Side-chain changes in an antibody Fv against a BamA POTRA domain

We started from an antibody Fv modelled against a POTRA domain of BamA, the outer membrane protein assembly factor of Haemophilus influenzae. It lay across a helix, a strand and a tryptophan-rich loop, with the heavy chain making most of the contacts. All structures and outcomes here were computed, and none was measured by experiment.

The target sequence was: AKLASLTFKGNESVSSSTLQEQMELQPDSWWKLWGNKFEGAQFEKDLQSIRDYYLNNGYAKAQITKTDVQLNDEKTKVNVTIDVNEG

The starting design was: VH: EVQLVQSGAEVKKPGSSVKVSCKASGGNFRRTNFSWVRQAPGQGLEWMGVINPAKGKTNYAQKFQGRVTITADESTSTAYMELSSLRSEDTAVYYCARHMFTKDGKQTIGYWGQGTLVTVSS VL: NFMLTQPHSVSESPGKTVTISCTRSSGSDDDYEFQWYQQRPGSAPTTVIYDNTDRPSGVPDRFSGSIDSSSNSASLTISGLKTEDEADYYCQSDDKDNSVPVFGGGTKLTVL

Predicted complex (target, then binder):
Amino acid sequence: AKLASLTFKGNESVSSSTLQEQMELQPDSWWKLWGNKFEGAQFEKDLQSIRDYYLNNGYAKAQITKTDVQLNDEKTKVNVTIDVNEG
Amino acid sequence: EVQLVQSGAEVKKPGSSVKVSCKASGGNFRRTNFSWVRQAPGQGLEWMGVINPAKGKTNYAQKFQGRVTITADESTSTAYMELSSLRSEDTAVYYCARHMFTKDGKQTIGYWGQGTLVTVSS
Amino acid sequence: NFMLTQPHSVSESPGKTVTISCTRSSGSDDDYEFQWYQQRPGSAPTTVIYDNTDRPSGVPDRFSGSIDSSSNSASLTISGLKTEDEADYYCQSDDKDNSVPVFGGGTKLTVL
């Protein structure tokens, strides 16, 4: 399935752009330059990169509180929401 | 914090080539695309192409297909644009532009270099 | 594919509000995602609005963006005009069918 969107919630201090920069996975892009296949193993690595970013930048109590991975009815696209609590 | 510093102005003869560099600082070089956009004197903005620096993948505007080559070097955080078979109408300021992420995680042009004047005259 | 049409020039007095329009030429089912760039004379463009309404860090909140899907258009609004706002302004949106960005022709803003 293709990654169609990636949205962050709860990141009051760290911008969504900064968090997205920590991830290899990127949504389906009409630019056709970035692989957009959703891969669970890479997603877990990307979540760890986000945790590392927060720790390295002074957010020792930050947590990823929820990950919502929603397939469309045709099972061709995935919409992802990542909820964080920055502590 | 994001900065893009381009190479200096060039004067070229018709039929030659030019290669412009764009050194990036701030942000994560490999995570965002870089576009090249030119502006002829007194004219608007004209997109030339884009590169994914992590994978080396490019997409070029049809007008420049066959004459433009865009590359990137992660080790120096530098993007390059080379334009061959220069003509007088290629006289323009050439900008590199670093993309930024939108709210849904996609990319769009965000940060601009200072520009490089390339003058093509006989 | 489509074109983006902007007025050639607009002018307004310091302290007032100006709106610069950007109209997409053809109907499309694509989402509207508009960017706005400011280019002062002799300078590189800078991004003042992206993703229709968002401001990069450092852009004052007197710059705002909006879209109107019924007229297939976007607008840049600058309130509290200052003389340093005198510049060319370009809108941009993406032609997703052809995988290319499209720029408007630019609008020269004069602050009198």

Numbering runs sequentially along each chain. I will label antibody residues heavy or light, so any other residue is the target's.

In CDR-H1, heavy Arg30 and heavy Arg31 formed salt bridges with Glu24. In CDR-H3, heavy Phe101 rested on the target's helix, and heavy Asp104 paired backbone to backbone with Leu6. Heavy Val50, heavy His99 and their neighbours covered Trp31, Leu33 and Trp34, while CDR-L3 met Trp30. Each trial altered the best design so far, which I will call the working design.

Trial 1, heavy p.Lys57Thr, was neither favored nor disfavored by the calculation. The CDR-H2 lysine had only grazed Leu33, whereas threonine hydrogen-bonded to its backbone. The extra bond brought no clear advantage, and lysine stayed.

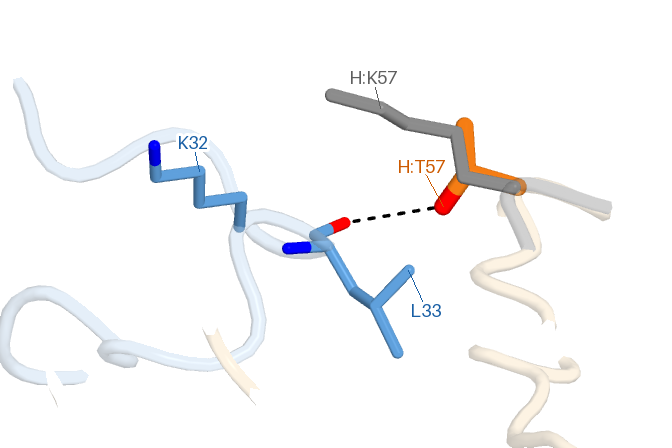
Heavy p.Lys57Thr is shown beside target Lys32 and Leu33, with the old side chain gray, the new one orange and the target's residues blue. Only one of the repeated predictions is pictured each time, with dashes for its possible hydrogen bonds; only those that persist from model to model count as bonds in the text.

Trial 2 combined heavy p.Ser35Val/p.Ala54Met with light p.Lys96Ile and was expected to hurt. None of the original residues had held a steady contact. Heavy Val35 still made none, while heavy Met54 lay against Glu24 and light Ile96 against Lys32. Heavy Arg31 lost its salt bridge to Glu24. Trading a charge pair for greasy contacts with charged residues may have been the cost, though no single change could be blamed. All three were dropped.

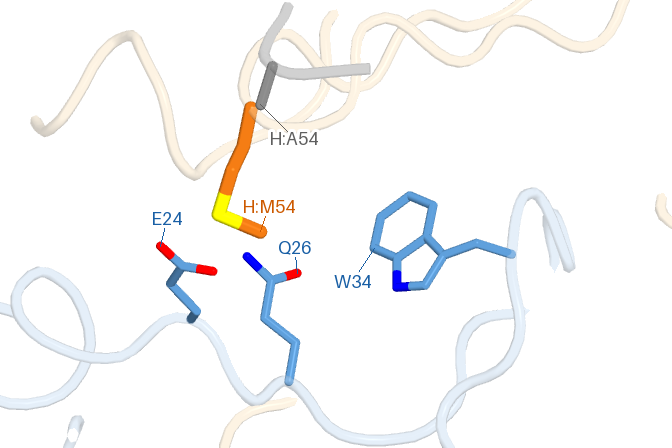
Heavy p.Ala54Met is shown with target Glu24, Gln26 and Trp34.

Trial 3, heavy p.Gly105Glu, was strongly disfavored by the calculation and was discarded. This CDR-H3 glycine had sat just within reach of Leu6, Gln20 and Pro27. The variant could not be placed reliably on the target, so there were no new contacts to read. Perhaps the loop needed glycine's small size or backbone freedom.

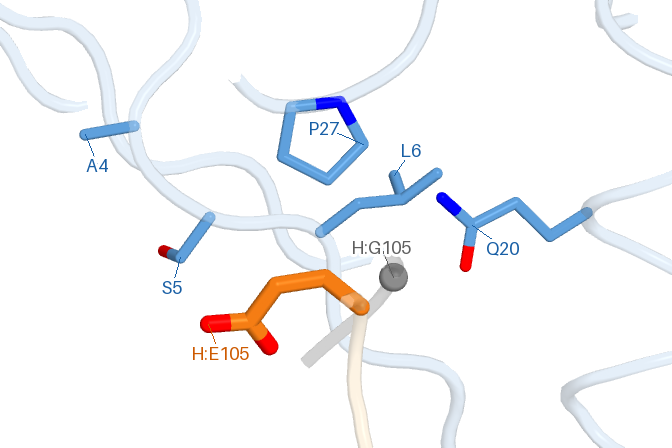
Heavy p.Gly105Glu is shown with target Leu6, Gln20 and Pro27.

Trial 4, heavy p.Asn52Trp, left the design about as likely to bind, by the model. Asparagine had touched Trp34 from CDR-H2, and the much larger indole also reached Gln26 and Asn36. Covering more surface was evidently not enough, and asparagine remained.

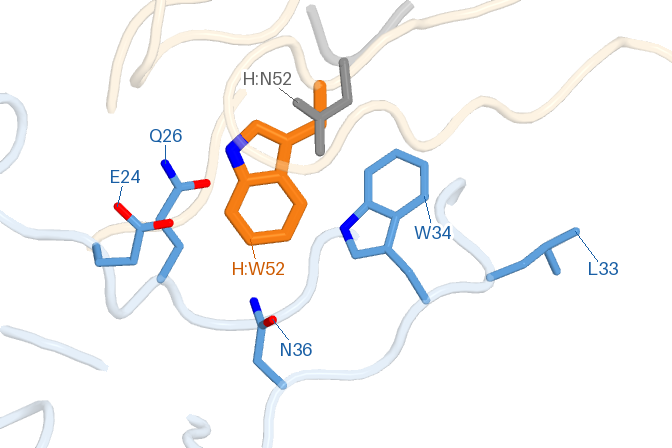
Heavy p.Asn52Trp is shown with target Gln26, Trp34 and Asn36.

Trial 5, heavy p.Asn28Lys, was favored by the calculation and entered the working design. The CDR-H1 asparagine had bonded to Glu21 through its own backbone. Lysine instead hydrogen-bonded to Gln22 on the helix, and heavy Asn33 gained a bond to Trp34. A long, positive side chain plausibly suited this polar patch, with acidic Glu21 and Glu24 nearby.

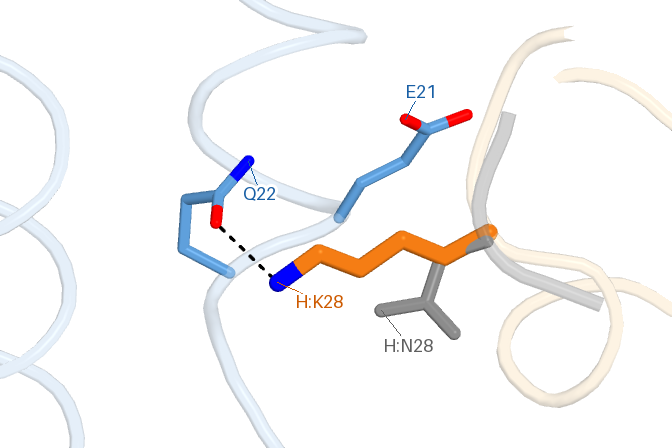
Heavy p.Asn28Lys is shown with target Glu21 and Gln22.

Trial 6, heavy p.Arg31His/p.Gly105Val/p.Lys106Val, made the design far less likely to bind, by the model, and was set aside. Histidine kept arginine's bonds to the backbone of Glu21 and Met23, but the Glu24 salt bridge became a hydrogen bond. Where contact had been faint, heavy Val105 pressed on Ser16, Gln20 and Pro27, and heavy Val106 on Ser29. Heavy Lys28 also lost its bond to Gln22. Either removing positive charge or replacing the glycine again could have explained the drop.

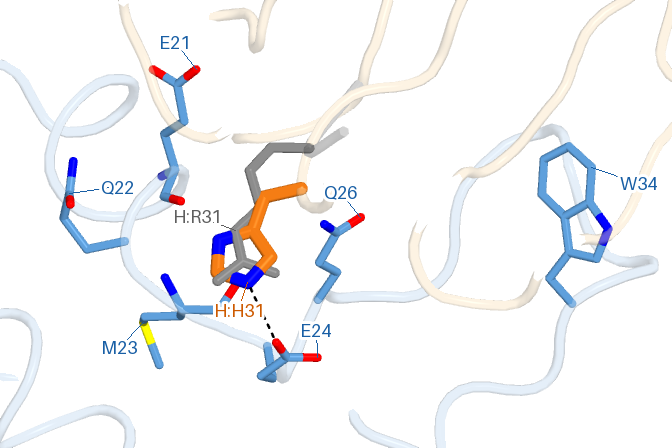
Heavy p.Arg31His is shown with target Glu21, Met23 and Glu24.

Trial 7, light p.Pro101Met, was expected neither to help nor to hurt. In the working design this CDR-L3 proline leaned on Trp31. Methionine leaned on Trp30 instead, and heavy Trp47 made the same switch. One hydrophobic contact seemed to stand in for another, and proline was retained.

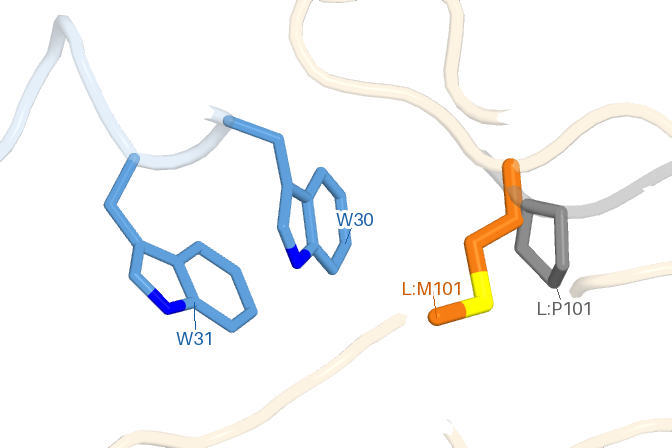
Light p.Pro101Met is shown with target Trp30 and Trp31.

Trial 8, heavy p.Phe101Tyr, was disfavored by the calculation and was not kept. The ring still lay on Ser17 and Gln20, but gave up its close fit with Glu21 and Gln26 for a hydrogen bond to Gln26. Heavy Asn33 lost its bond to Trp34, and heavy Asn52 its hold on Leu33 and Trp34. Accommodating the hydroxyl may have unsettled those neighbours in this background.

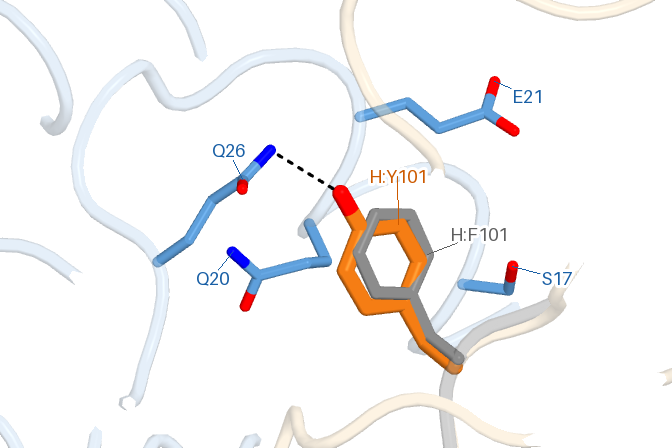
Heavy p.Phe101Tyr is shown with target Ser17, Gln20, Glu21 and Gln26.

Trial 9, heavy p.Asn33Phe, was expected to hurt, so asparagine stayed. Its hydrogen bond to Trp34 gave way to a ring nestled against Ser29, Leu33 and Trp34. Meanwhile, heavy Asn52 lost its bond to the Leu33 backbone, and heavy Phe101 and heavy Gln107 lost contacts with Gln26. That pattern suggested too much bulk for the site.

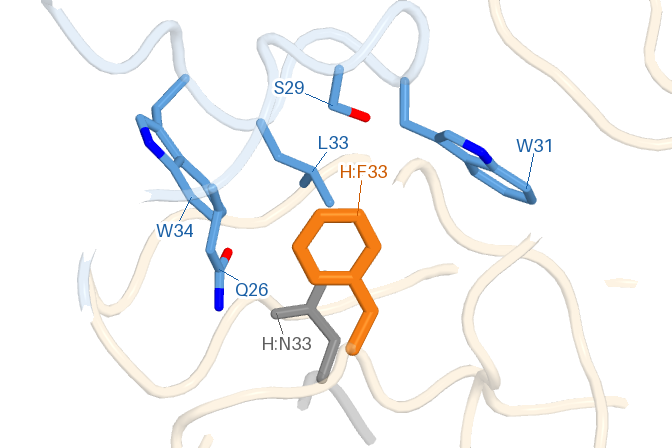
Heavy p.Asn33Phe is shown with target Ser29, Leu33 and Trp34.

Trial 10, light p.Asp94Tyr, made the design more likely to bind, by the model, and was carried forward. The CDR-L3 aspartate had touched Trp30, while tyrosine spanned both Trp30 and Trp31. An aromatic ring was probably a better partner for two indoles than a carboxylate, which is costly to shield from water. The gain came despite a lost bond from light Ser99 to the Trp30 backbone.

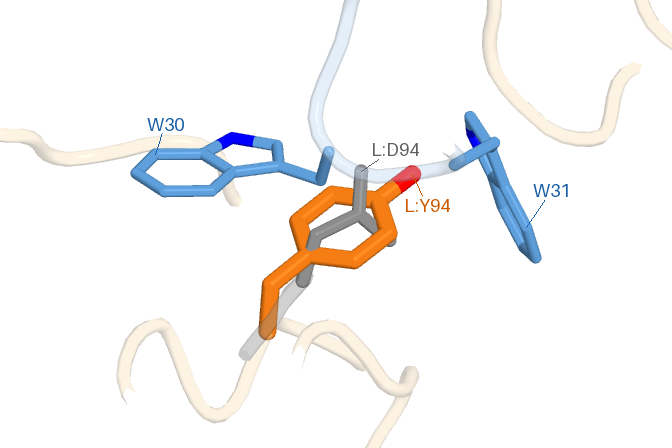
Light p.Asp94Tyr is shown with target Trp30 and Trp31.

In trial 11, heavy p.Lys57Phe, the calculation showed no real preference. Lysine by then rested on Leu33, and phenylalanine moved to Trp34, which lost its bond with heavy Asn33. The ring appeared to redistribute contacts around the loop without improving them, and it was not adopted.

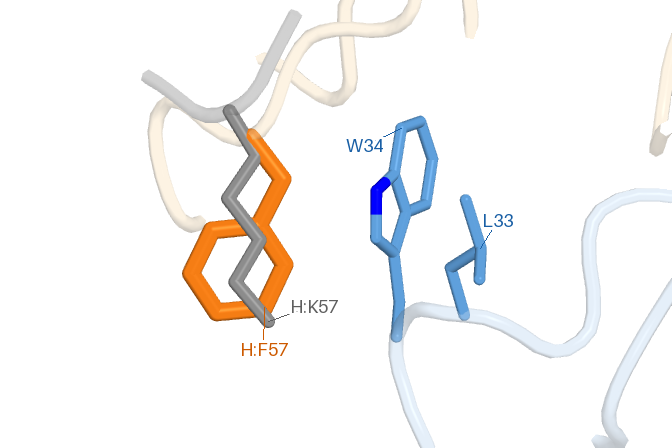
Heavy p.Lys57Phe is shown with target Leu33 and Trp34.

Trial 12, heavy p.Lys28Asn/p.Phe101Tyr/p.Asp104Thr, was expected to make little difference, and the working design stood. The restored asparagine bonded to Glu21 in place of Gln22. Tyrosine stayed on Ser17 and Gln20 but exchanged Gln26 for Glu21. Threonine preserved the backbone pairing with Leu6 and added contact with Ser5. Since heavy Lys28 had been favored earlier, its removal may have masked a gain from the other changes.

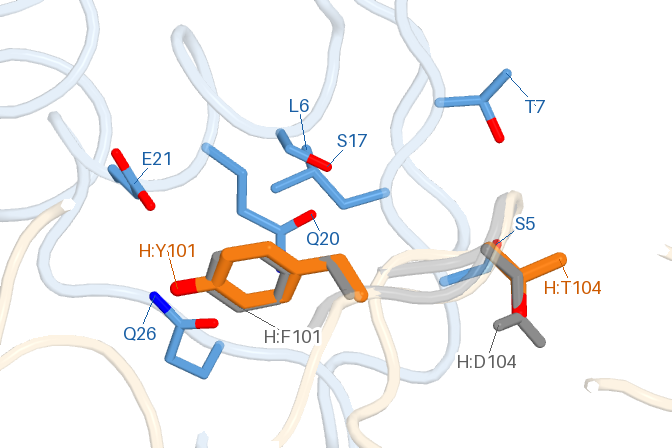
Heavy p.Phe101Tyr/p.Asp104Thr is shown with target Ser5, Leu6, Ser17 and Gln20.

Trial 13, heavy p.Asn59Tyr, left the design no more or less likely to bind, by the model. Tyrosine settled onto Leu33, which asparagine had by then only brushed. However, heavy Trp47 and heavy Val50 slipped off Trp31, and heavy Asn33 lost its bond to Trp34. Gains and losses may have cancelled, and the change was left out.

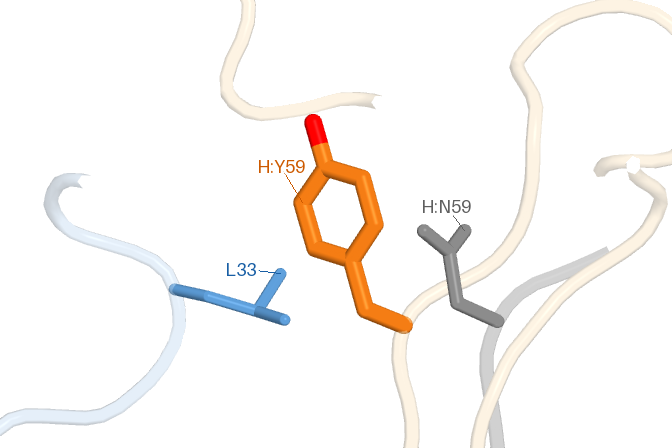
Heavy p.Asn59Tyr is shown with target Leu33.

Trial 14, heavy p.Asn33Ala/p.Phe101Tyr/p.Asp104Thr, was favored by the calculation and became the working design. Alanine gave up the hydrogen bond to Trp34 and scarcely reached the loop. Tyrosine held Ser17 and Gln20 but not Gln26, threonine kept the Leu6 pairing, and heavy Gln107 shifted from Gln26 to Trp34. These contacts did not readily explain the gain. Alanine may have made room for the tyrosine that had been disfavored alone, and threonine generally suits strand-like backbones, but the credit belonged to the set.

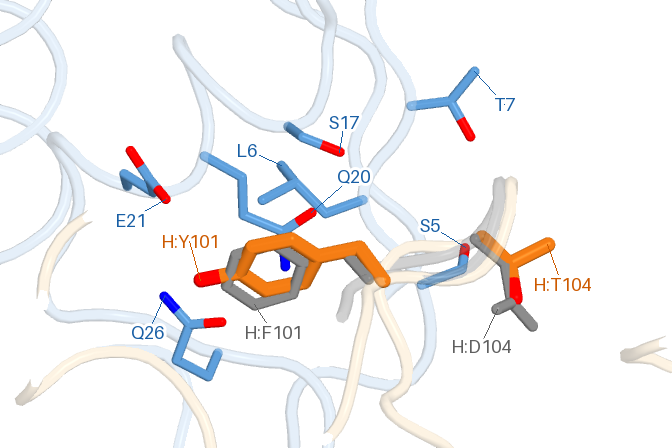
Heavy p.Phe101Tyr/p.Asp104Thr is shown with target Leu6, Ser17, Gln20 and Gln26.

Trial 15 combined heavy p.Lys28Asn/p.Tyr101Arg with light p.Ser99Asp and was expected to hurt. Light Asp99 formed a salt bridge with Lys32, which serine had hardly reached. Heavy Arg101 kept tyrosine's helix contacts and added hydrogen bonds there. Against that, heavy Asn28 lacked the bond to Gln22, heavy Arg31 lost its bond to Met23, and heavy Gly105 its bond to Gln20. The new polar contacts may not have repaid the loss of the lysine and the aromatic ring, and the set was dropped.

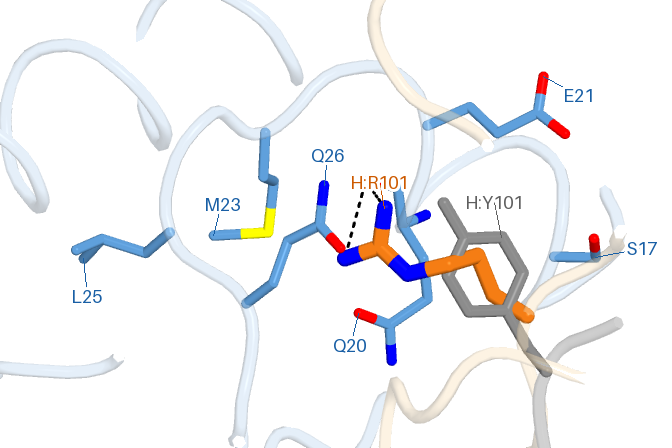
Heavy p.Tyr101Arg is shown with target Ser17, Gln20 and Gln26.

The best design overall was therefore that of trial 14, carrying heavy p.Asn28Lys/p.Asn33Ala/p.Phe101Tyr/p.Asp104Thr and light p.Asp94Tyr. By the model, it was far more likely to bind than the starting design, and its interface was predicted with confidence.

Its sequence was: VH: EVQLVQSGAEVKKPGSSVKVSCKASGGKFRRTAFSWVRQAPGQGLEWMGVINPAKGKTNYAQKFQGRVTITADESTSTAYMELSSLRSEDTAVYYCARHMYTKTGKQTIGYWGQGTLVTVSS VL: NFMLTQPHSVSESPGKTVTISCTRSSGSDDDYEFQWYQQRPGSAPTTVIYDNTDRPSGVPDRFSGSIDSSSNSASLTISGLKTEDEADYYCQSYDKDNSVPVFGGGTKLTVL

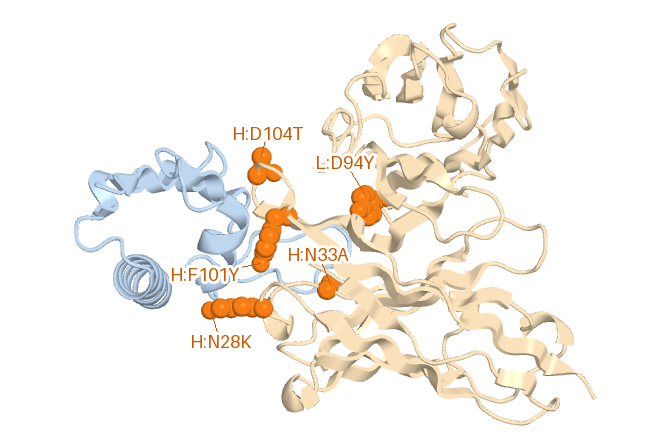
The whole final complex is shown with the target pale blue, the binder pale orange and the side chains that differ from the start as orange spheres.

So what did this target want? Around Glu21, Gln22 and Glu24, the predictions favored long, positive side chains, supplied by heavy Lys28, heavy Arg30 and heavy Arg31. At the tryptophan-rich loop they favored an aromatic ring at light position 94, alongside heavy Trp47, heavy Val50 and heavy His99 on Trp31. In CDR-H3 they favored a ring on the helix and a backbone paired with Leu6, best achieved by heavy Tyr101 and heavy Thr104 together with the small heavy Ala33 in CDR-H1.

The predictions argued against replacing heavy Gly105, against a bulky ring at heavy position 33, and against combinations that broke the salt bridge from heavy Arg31 to Glu24. Larger aromatics at heavy positions 52, 57 and 59 brought no predicted benefit, so a new contact was worth judging only alongside what the rest of the interface gave up.